A nanobody against the phenylalanine--tRNA ligase beta subunit

The binder covered a helix, a neighboring strand and the C-terminal loop of its target, a stretch of the phenylalanine--tRNA ligase beta subunit from Gammaproteobacteria. All structures and outcomes here came from a prediction model, and none was measured in an assay.

Target: MQKFGIKGKPIVCEILASAIAERPVTQAGEISKFPANNRDIAVVVDESVPAGEVLEACRKAGGNKLVAVNLFDVYRGSNLESGKKSLAISLTVQDNEKTLEENEINAVIQAVLAELATRFNAVLRD

Starting nanobody: QVQLQESGGGLVQSGGSLRLSCAASRNIFDALQMGWYRQAPGNQRELVASIFGAGKARYVDSVKGRFTISRDIAENTVYLQMNSLNPEDTAVYYCKGTWFISSRQGSYWGKGTQVTVSS

In silico complex, binder last:
Amino acid sequence: MQKFGIKGKPIVCEILASAIAERPVTQAGEISKFPANNRDIAVVVDESVPAGEVLEACRKAGGNKLVAVNLFDVYRGSNLESGKKSLAISLTVQDNEKTLEENEINAVIQAVLAELATRFNAVLRD
Amino acid sequence: QVQLQESGGGLVQSGGSLRLSCAASRNIFDALQMGWYRQAPGNQRELVASIFGAGKARYVDSVKGRFTISRDIAENTVYLQMNSLNPEDTAVYYCKGTWFISSRQGSYWGKGTQVTVSS
Repeated sequence: MQKFGIKGKPIVCEILASAIAERPVTQAGEISKFPANNRDIAVVVDESVPAGEVLEACRKAGGNKLVAVNLFDVYRGSNLESGKKSLAISLTVQDNEKTLEENEINAVIQAVLAELATRFNAVLRD
Repeated sequence: QVQLQESGGGLVQSGGSLRLSCAASRNIFDALQMGWYRQAPGNQRELVASIFGAGKARYVDSVKGRFTISRDIAENTVYLQMNSLNPEDTAVYYCKGTWFISSRQGSYWGKGTQVTVSS
């Protein structure tokens, strides 16, 4: 869509934002001096689970070091069990006060995985 | 890059028990998923059990209630406790582990350990 100006659709924009991960937060004067760490996961959940709820669960479980959560693919191919979908999620982990070590990044990721397993019975896509 | 070494296989009578071990060269606390697969001659490799993240276990229906997957972080080892074995459980059992390689998930396989269940 190359149209400028959203024609009478602020509700549509809000729905899209709630169904898709929020953009990375950038605050004036608080740009981090330390690297961001991206980790992509693909998780399988029941088709009935709204993707927006999965993304929000990631944000809450990941805490303040999880600075962005983005859904970038939804897969429903025949090699998945019937009634399942795969959500490809980009997780961006960062700390404003230091360069994170790998174990610290993994702790954030493990917290996200635990929450998805508990709330949505999620498993990793093969 | 990651080495997985299975052990604990062998010959056991029907009704018996074995415990398989998978020692990993990379920290299993950081694994996205660890699992056990098996392959009988002429068949495809099939999932037996997996742990997603820190402890969500999943099992194929044919082993539920008989097999238990677990992790020992201190020994950096994943186990498969196999009880009430029957001849249909005869297979080579493989450990699989999934970690991040840079930003993306990557998987590694062990070389397998033979389990043979006699009638």

Residues are numbered sequentially along each chain, not by an antibody scheme, and belong to the binder unless marked as the target's. Each step was made on, and compared with, the best design so far, called the reference.

1. The first step combined A31→V and L32→F in CDR1 with R58→Y in CDR2. A31 had made a backbone hydrogen bond to target Q110, L32 had packed against target L113 and L124, and R58 against target V123. According to the prediction, the changes made the binder far worse at holding the target, and the starting design remained the reference. The model could not place the variant reliably, so crowding by the larger CDR1 side chains was only a guess.

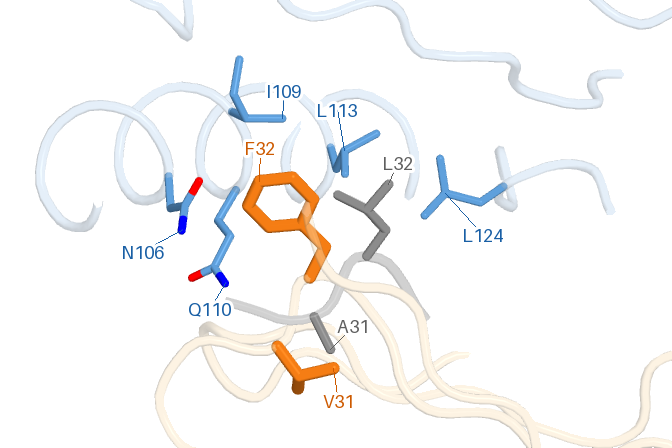
L32→F and A31→V near target Q110, L113 and L124, with old side chains gray, new ones orange and target residues blue. Each close-up shows one of several predicted models, with close polar atoms joined by dashes; only those that persist from model to model count as bonds in the text.

2. Next came L32→Y, G53→S and R58→G. L32 had lain against the two target leucines, G53 had grazed target Q110 and L113, and R58 had covered target V123. These changes strongly disfavored predicted binding and were discarded. No trustworthy pose emerged, though a polar hydroxyl might sit badly among leucines, and glycine could not replace arginine's packing.

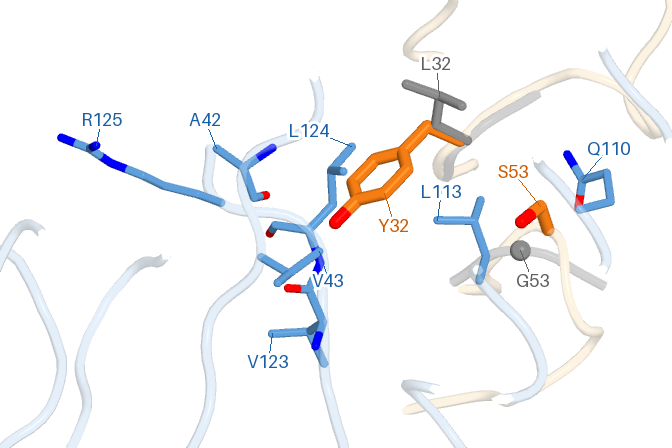
L32→Y and G53→S, laid onto the earlier pose, near target Q110, L113 and L124.

3. This step made F29→S, Q33→E and S103→G. The backbones of F29 and S103 had bonded to target Q110 and D40, respectively, while Q33 had packed on target L124 and bonded to its backbone. The set was predicted to be unfavorable for binding and was not kept. Both bonds from the binder's backbone survived, but E33 only brushed target L124, and F52 lost target A122 and V123. A looser grip on the terminal loop may have been the cost.

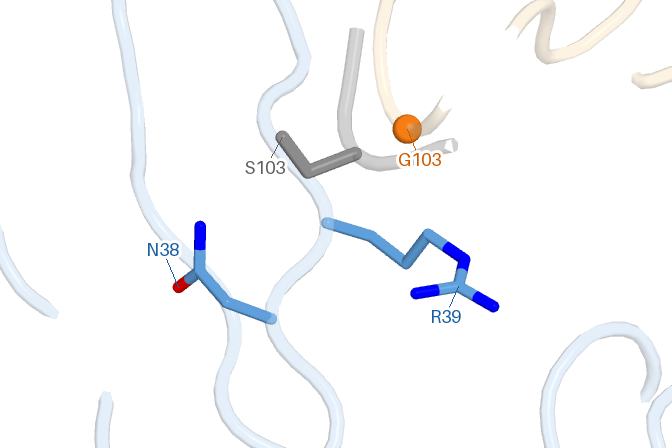
S103→G beside target N38 and R39.

4. G53→T and A54→L in CDR2 went in with F100→S in CDR3. The first two positions had lightly touched the target helix around Q110, whereas F100 had packed against target R39, I41 and I109. The variant was one to drop, with far worse predicted binding. Its pose was uncertain, but serine could hardly have filled the ring's place between strand and helix.

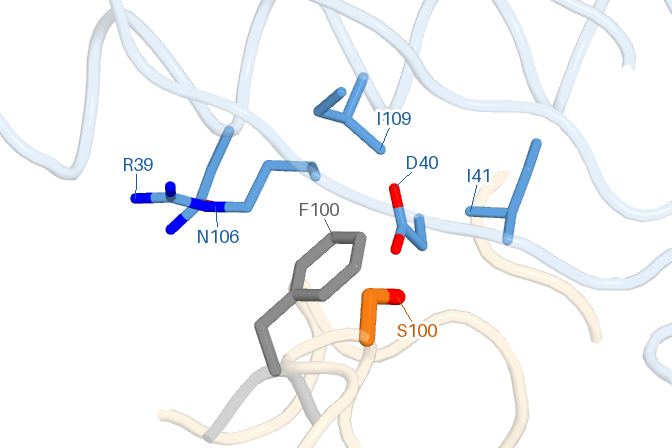
F100→S, laid onto the earlier pose, near target R39, I41 and I109.

5. L32→V, Q33→V and S103→R altered two residues resting on target L124 and one paired with the backbone of target D40. Afterwards the binder showed a large loss in predicted affinity, and the reference stood. R103 added a salt bridge to target D40, a hydrogen bond to target S90 and packing on target N38. But V32 reached only target L113, V33 scarcely met target L124, and F52 lost target A122 and V123. The new polar contacts apparently did not repay the lost hydrophobic packing.

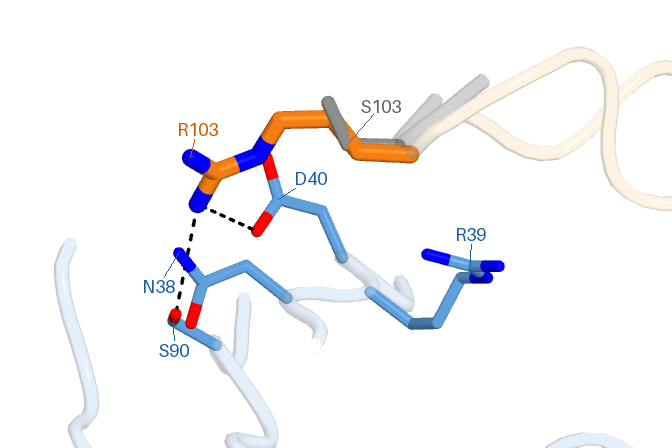
S103→R with target N38, R39, D40 and S90.

6. Here the changes were L32→I, K96→R and S103→V. L32 had spanned target L113 and L124, K96 had formed a salt bridge with target D126, and S103 had bonded to target D40. Put simply, the binder was predicted to stick less tightly, and the changes were set aside. V103 kept the backbone bond, but I32 lost target L124, and R96 traded the salt bridge for contacts with target L124 and R125. Even these conservative swaps rearranged the interface, suggesting that shape mattered as well as chemical class.

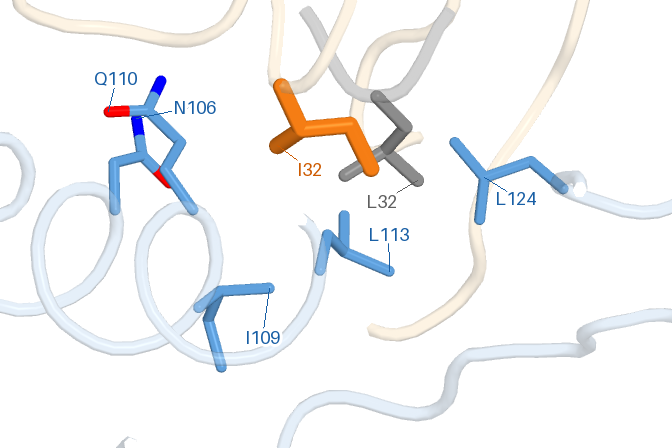
L32→I near target I109, L113 and L124.

7. K56→R and R58→Y were paired with S102→T. K56 had packed on target A117 and bonded to target N121, R58 had rested on target V123, and S102 had skimmed target R39. The model had this variant holding the target less well, so it was dropped. R56 moved to target A114 and T118, Y58 lay on target N121, and F52 lost target A122 and V123. CDR2 seemed to have slid away from the terminal loop toward the helix.

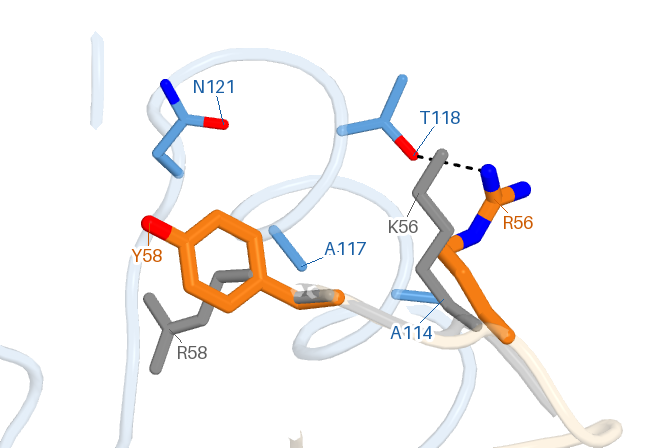
K56→R and R58→Y near target A114, A117, T118 and N121, with the old binder laid onto the new pose.

8. L32→F came with F52→R. Both old residues had packed on target L113 and L124, and F52 had also covered target A117, A122 and V123. The pair heavily disfavored binding in the prediction and went no further. There was no dependable pose, but placing a charge on so nonpolar a patch would probably be costly.

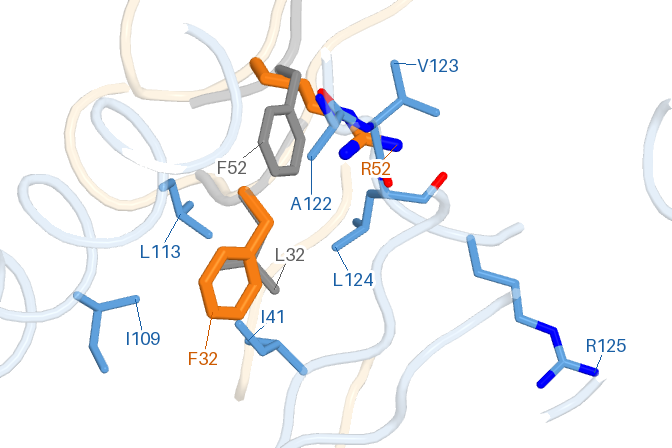
F52→R and L32→F, laid onto the earlier pose, near target L113, A122, V123 and L124.

9. This step tried F29→W, A31→N and T98→P. F29 and A31 had bonded to target Q110 through their backbones, and T98 had packed on target L124. The combination was computed to be very unfavorable for binding and was rejected. With no reliable placement, the cause stayed open, although proline removes a backbone NH and might have distorted the base of CDR3.

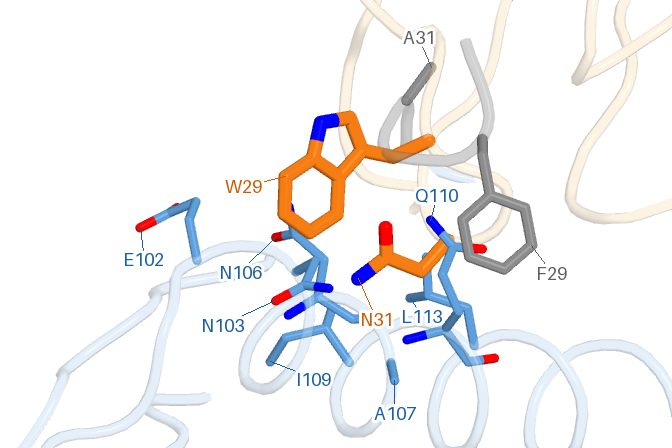
A31→N and F29→W, laid onto the earlier pose, near target N106, Q110 and L113.

10. L32→Y and F100→Y put tyrosines at two packing positions, one against target L113 and L124, the other against target R39, I41 and I109. This variant was dropped, as it was predicted to bind far worse. The model settled on no convincing pose, and this step alone could not separate the two changes.

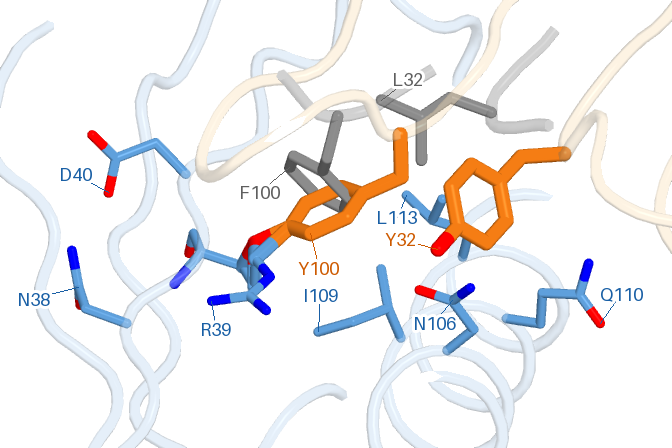
L32→Y and F100→Y near target R39, D40, I109 and L113.

11. S102→G, S103→V and Q105→R all fell in CDR3. S102 had grazed target R39, S103 had paired with target D40, and Q105 had packed on target L124 while bonding to the backbones of target A42 and R125. Predicted affinity fell below that of the reference, which was retained. R105 turned to target D40 and I41, V103 lost the backbone bond, and F100 lost target I41. Since V103 had kept that bond in step 6, the accompanying changes may have displaced the loop.

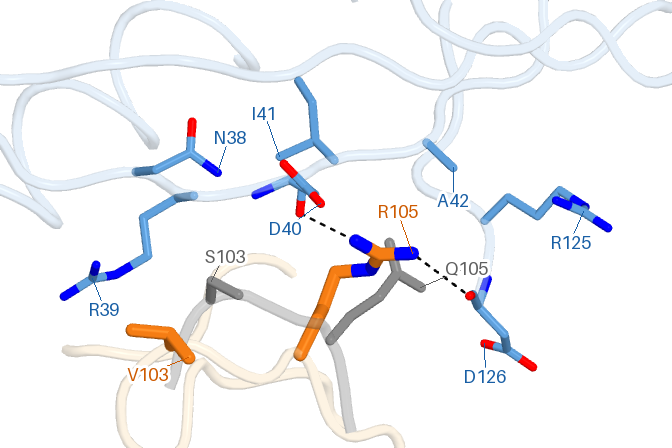
Q105→R and S103→V near target D40, I41, A42 and R125.

12. F52→Y, K96→S and S103→L changed the ring spanning the target's helix and terminal loop, the partner of target D126, and the residue paired with target D40. In short, the binder was expected to stick far less tightly, and nothing was carried forward. L103 preserved the backbone bond, but S96 made no lasting contact, and Y52 touched only the helix, at target L113, A114 and A117. Losing both the salt bridge and the loop packing plausibly explained the result.

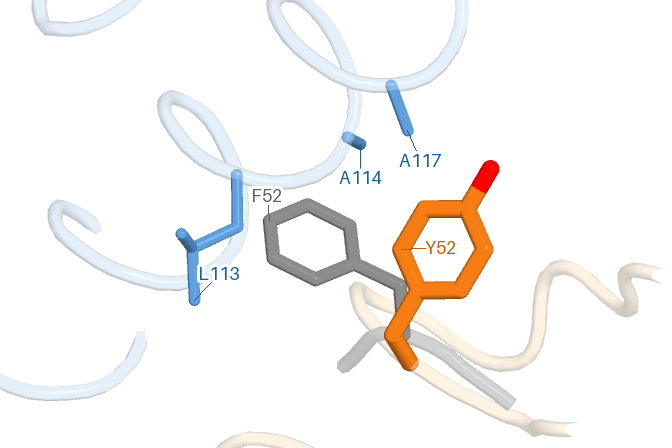
F52→Y with target L113, A114 and A117, with the old binder laid onto the new pose.

13. L32→A and F52→W shrank one and enlarged the other of the side chains sharing target L113 and L124. By the prediction, this left the binder far worse at holding the target, and the reference was unchanged. No credible pose was found. Perhaps a rigid indole could not fill the space that leucine vacated.

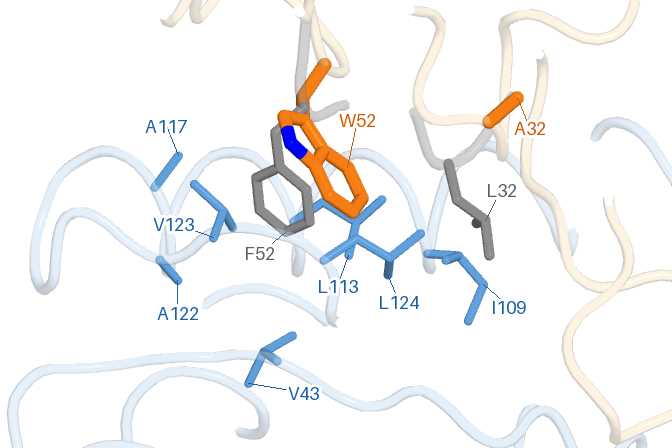
F52→W and L32→A, laid onto the earlier pose, near target L113, A117, V123 and L124.

14. D30→E and F100→W each enlarged a side chain. D30 had packed on and bonded to target N106, and F100 had lain on target R39, I41 and I109. The changes strongly disfavored modelled binding and were abandoned. E30 had no persistent contact, while W100 kept the old packing, added target D40 and bonded to target N106. These contacts did not readily explain so large a loss.

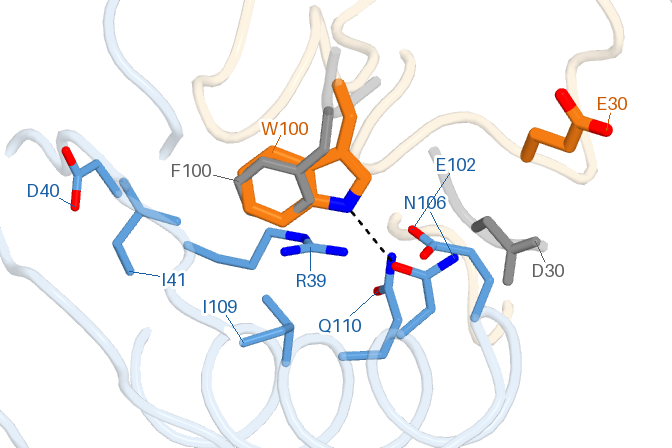
F100→W and D30→E near target R39, D40, I41, N106 and I109.

15. This step made F52→M, F100→Y and R104→S. F52 had covered target L113, A117 and A122 through L124, F100 had packed on target R39, I41 and I109, and R104 had made no stable contact. The set was predicted to be favorable for binding and became the reference. M52 kept all the ring's partners and also reached target V43 and L116, perhaps because a flexible nonpolar chain fitted where rigid or charged ones had not. Y100 gave up target I41 but bonded to the backbone of target D40, as did Q105, while S103 lost its bond there. S104 stayed clear of the target. No single change could be credited, but Y100 was evidently tolerable, which pointed to L32→Y in step 10.

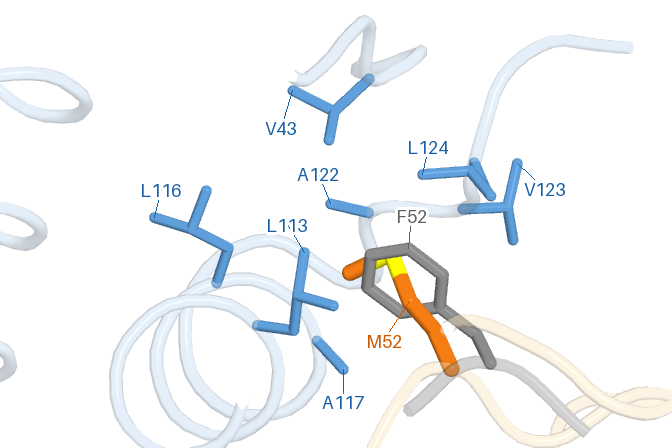
F52→M with target V43, L113, L116, A117 and A122 through L124.

16. K56→Y, A57→I and G106→E followed. In the new reference K56 had only brushed target A117, and the other two had no regular contact. The variant was a keeper, predicted to bind better, and took over as the reference. Y56 packed on target A117, A54 met target Q110, and R58 bonded to target N121 and the backbone of target A122. I57 and E106 stayed off the target, and the bonds from Q33 to target L124 and from Y37 to target D126 were lost. A better-seated CDR2 may have outweighed those losses.

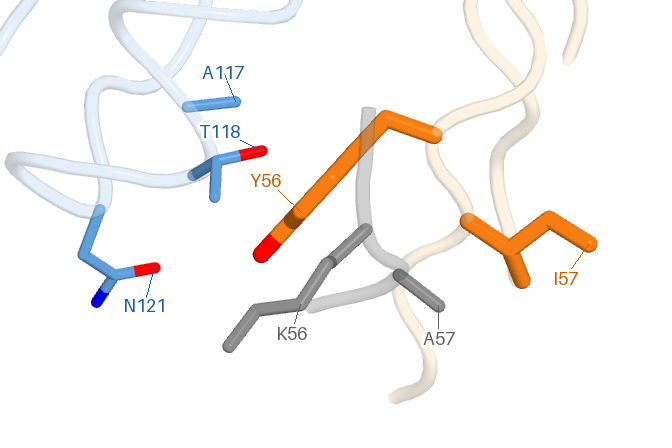
K56→Y and A57→I near target A117, T118 and N121.

17. D30→S and Q33→E both lay in CDR1. By now D30 had been only grazing target N106 and Q110, and Q33 had been packing on target L124. After these changes the binder showed a gain in predicted affinity, and both were kept. Neither new residue did more than brush the target, but Y56 extended onto target T118 and S103 packed on target R39, so any benefit looked indirect. Q33→E had been in a losing set in step 3, when Q33 still had a hydrogen bond to give up.

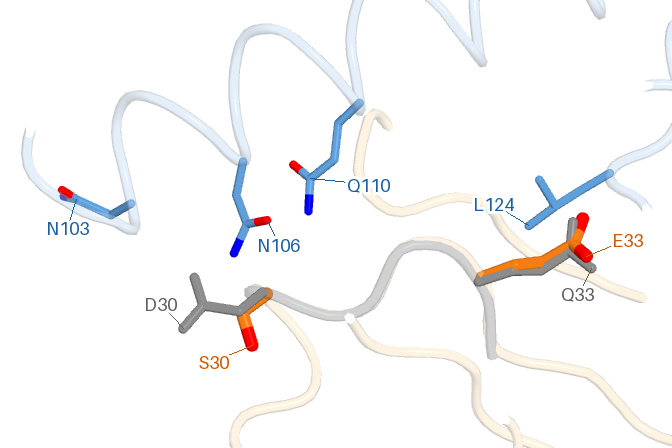
D30→S and Q33→E near target N106, Q110 and L124.

The design from step 17 was the best overall, with a confidently modelled interface and far better predicted binding than the start. It carried D30→S, Q33→E, F52→M, K56→Y, A57→I, F100→Y, R104→S and G106→E.

Final nanobody: QVQLQESGGGLVQSGGSLRLSCAASRNIFSALEMGWYRQAPGNQRELVASIMGAGYIRYVDSVKGRFTISRDIAENTVYLQMNSLNPEDTAVYYCKGTWYISSSQESYWGKGTQVTVSS

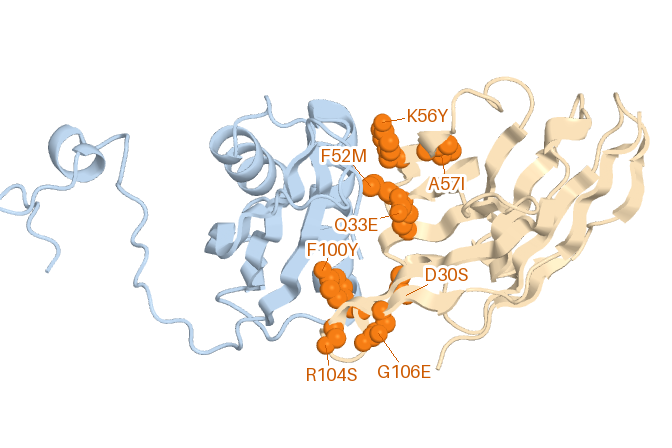
The final complex, with the target pale blue, the binder pale orange and side chains that differ from the start as orange spheres.

For this target, the predictions favored nonpolar packing around its L113, A117 and L124. That meant leucine at binder position 32, where every replacement came in a losing set, and methionine at 52, although its final packing narrowed to target L113 and A117. They also favored tyrosine at 56, lying along the helix, and at 100, where the ring covered target R39 and I109 and could bond to the backbone of target D40. Around this core, the best design kept backbone bonds from F29 and A31 to target Q110, R58 bonded to target N121 and A122, Q105 to target R125, and K96 paired with target D126, joined by S107.

The predictions argued against resizing or branching position 32, a charge or larger ring at 52, serine or tryptophan at 100, giving up the K96 salt bridge, and trading core packing for polar contacts at the rim. Since no change was tried alone, each preference remained an inference from combinations.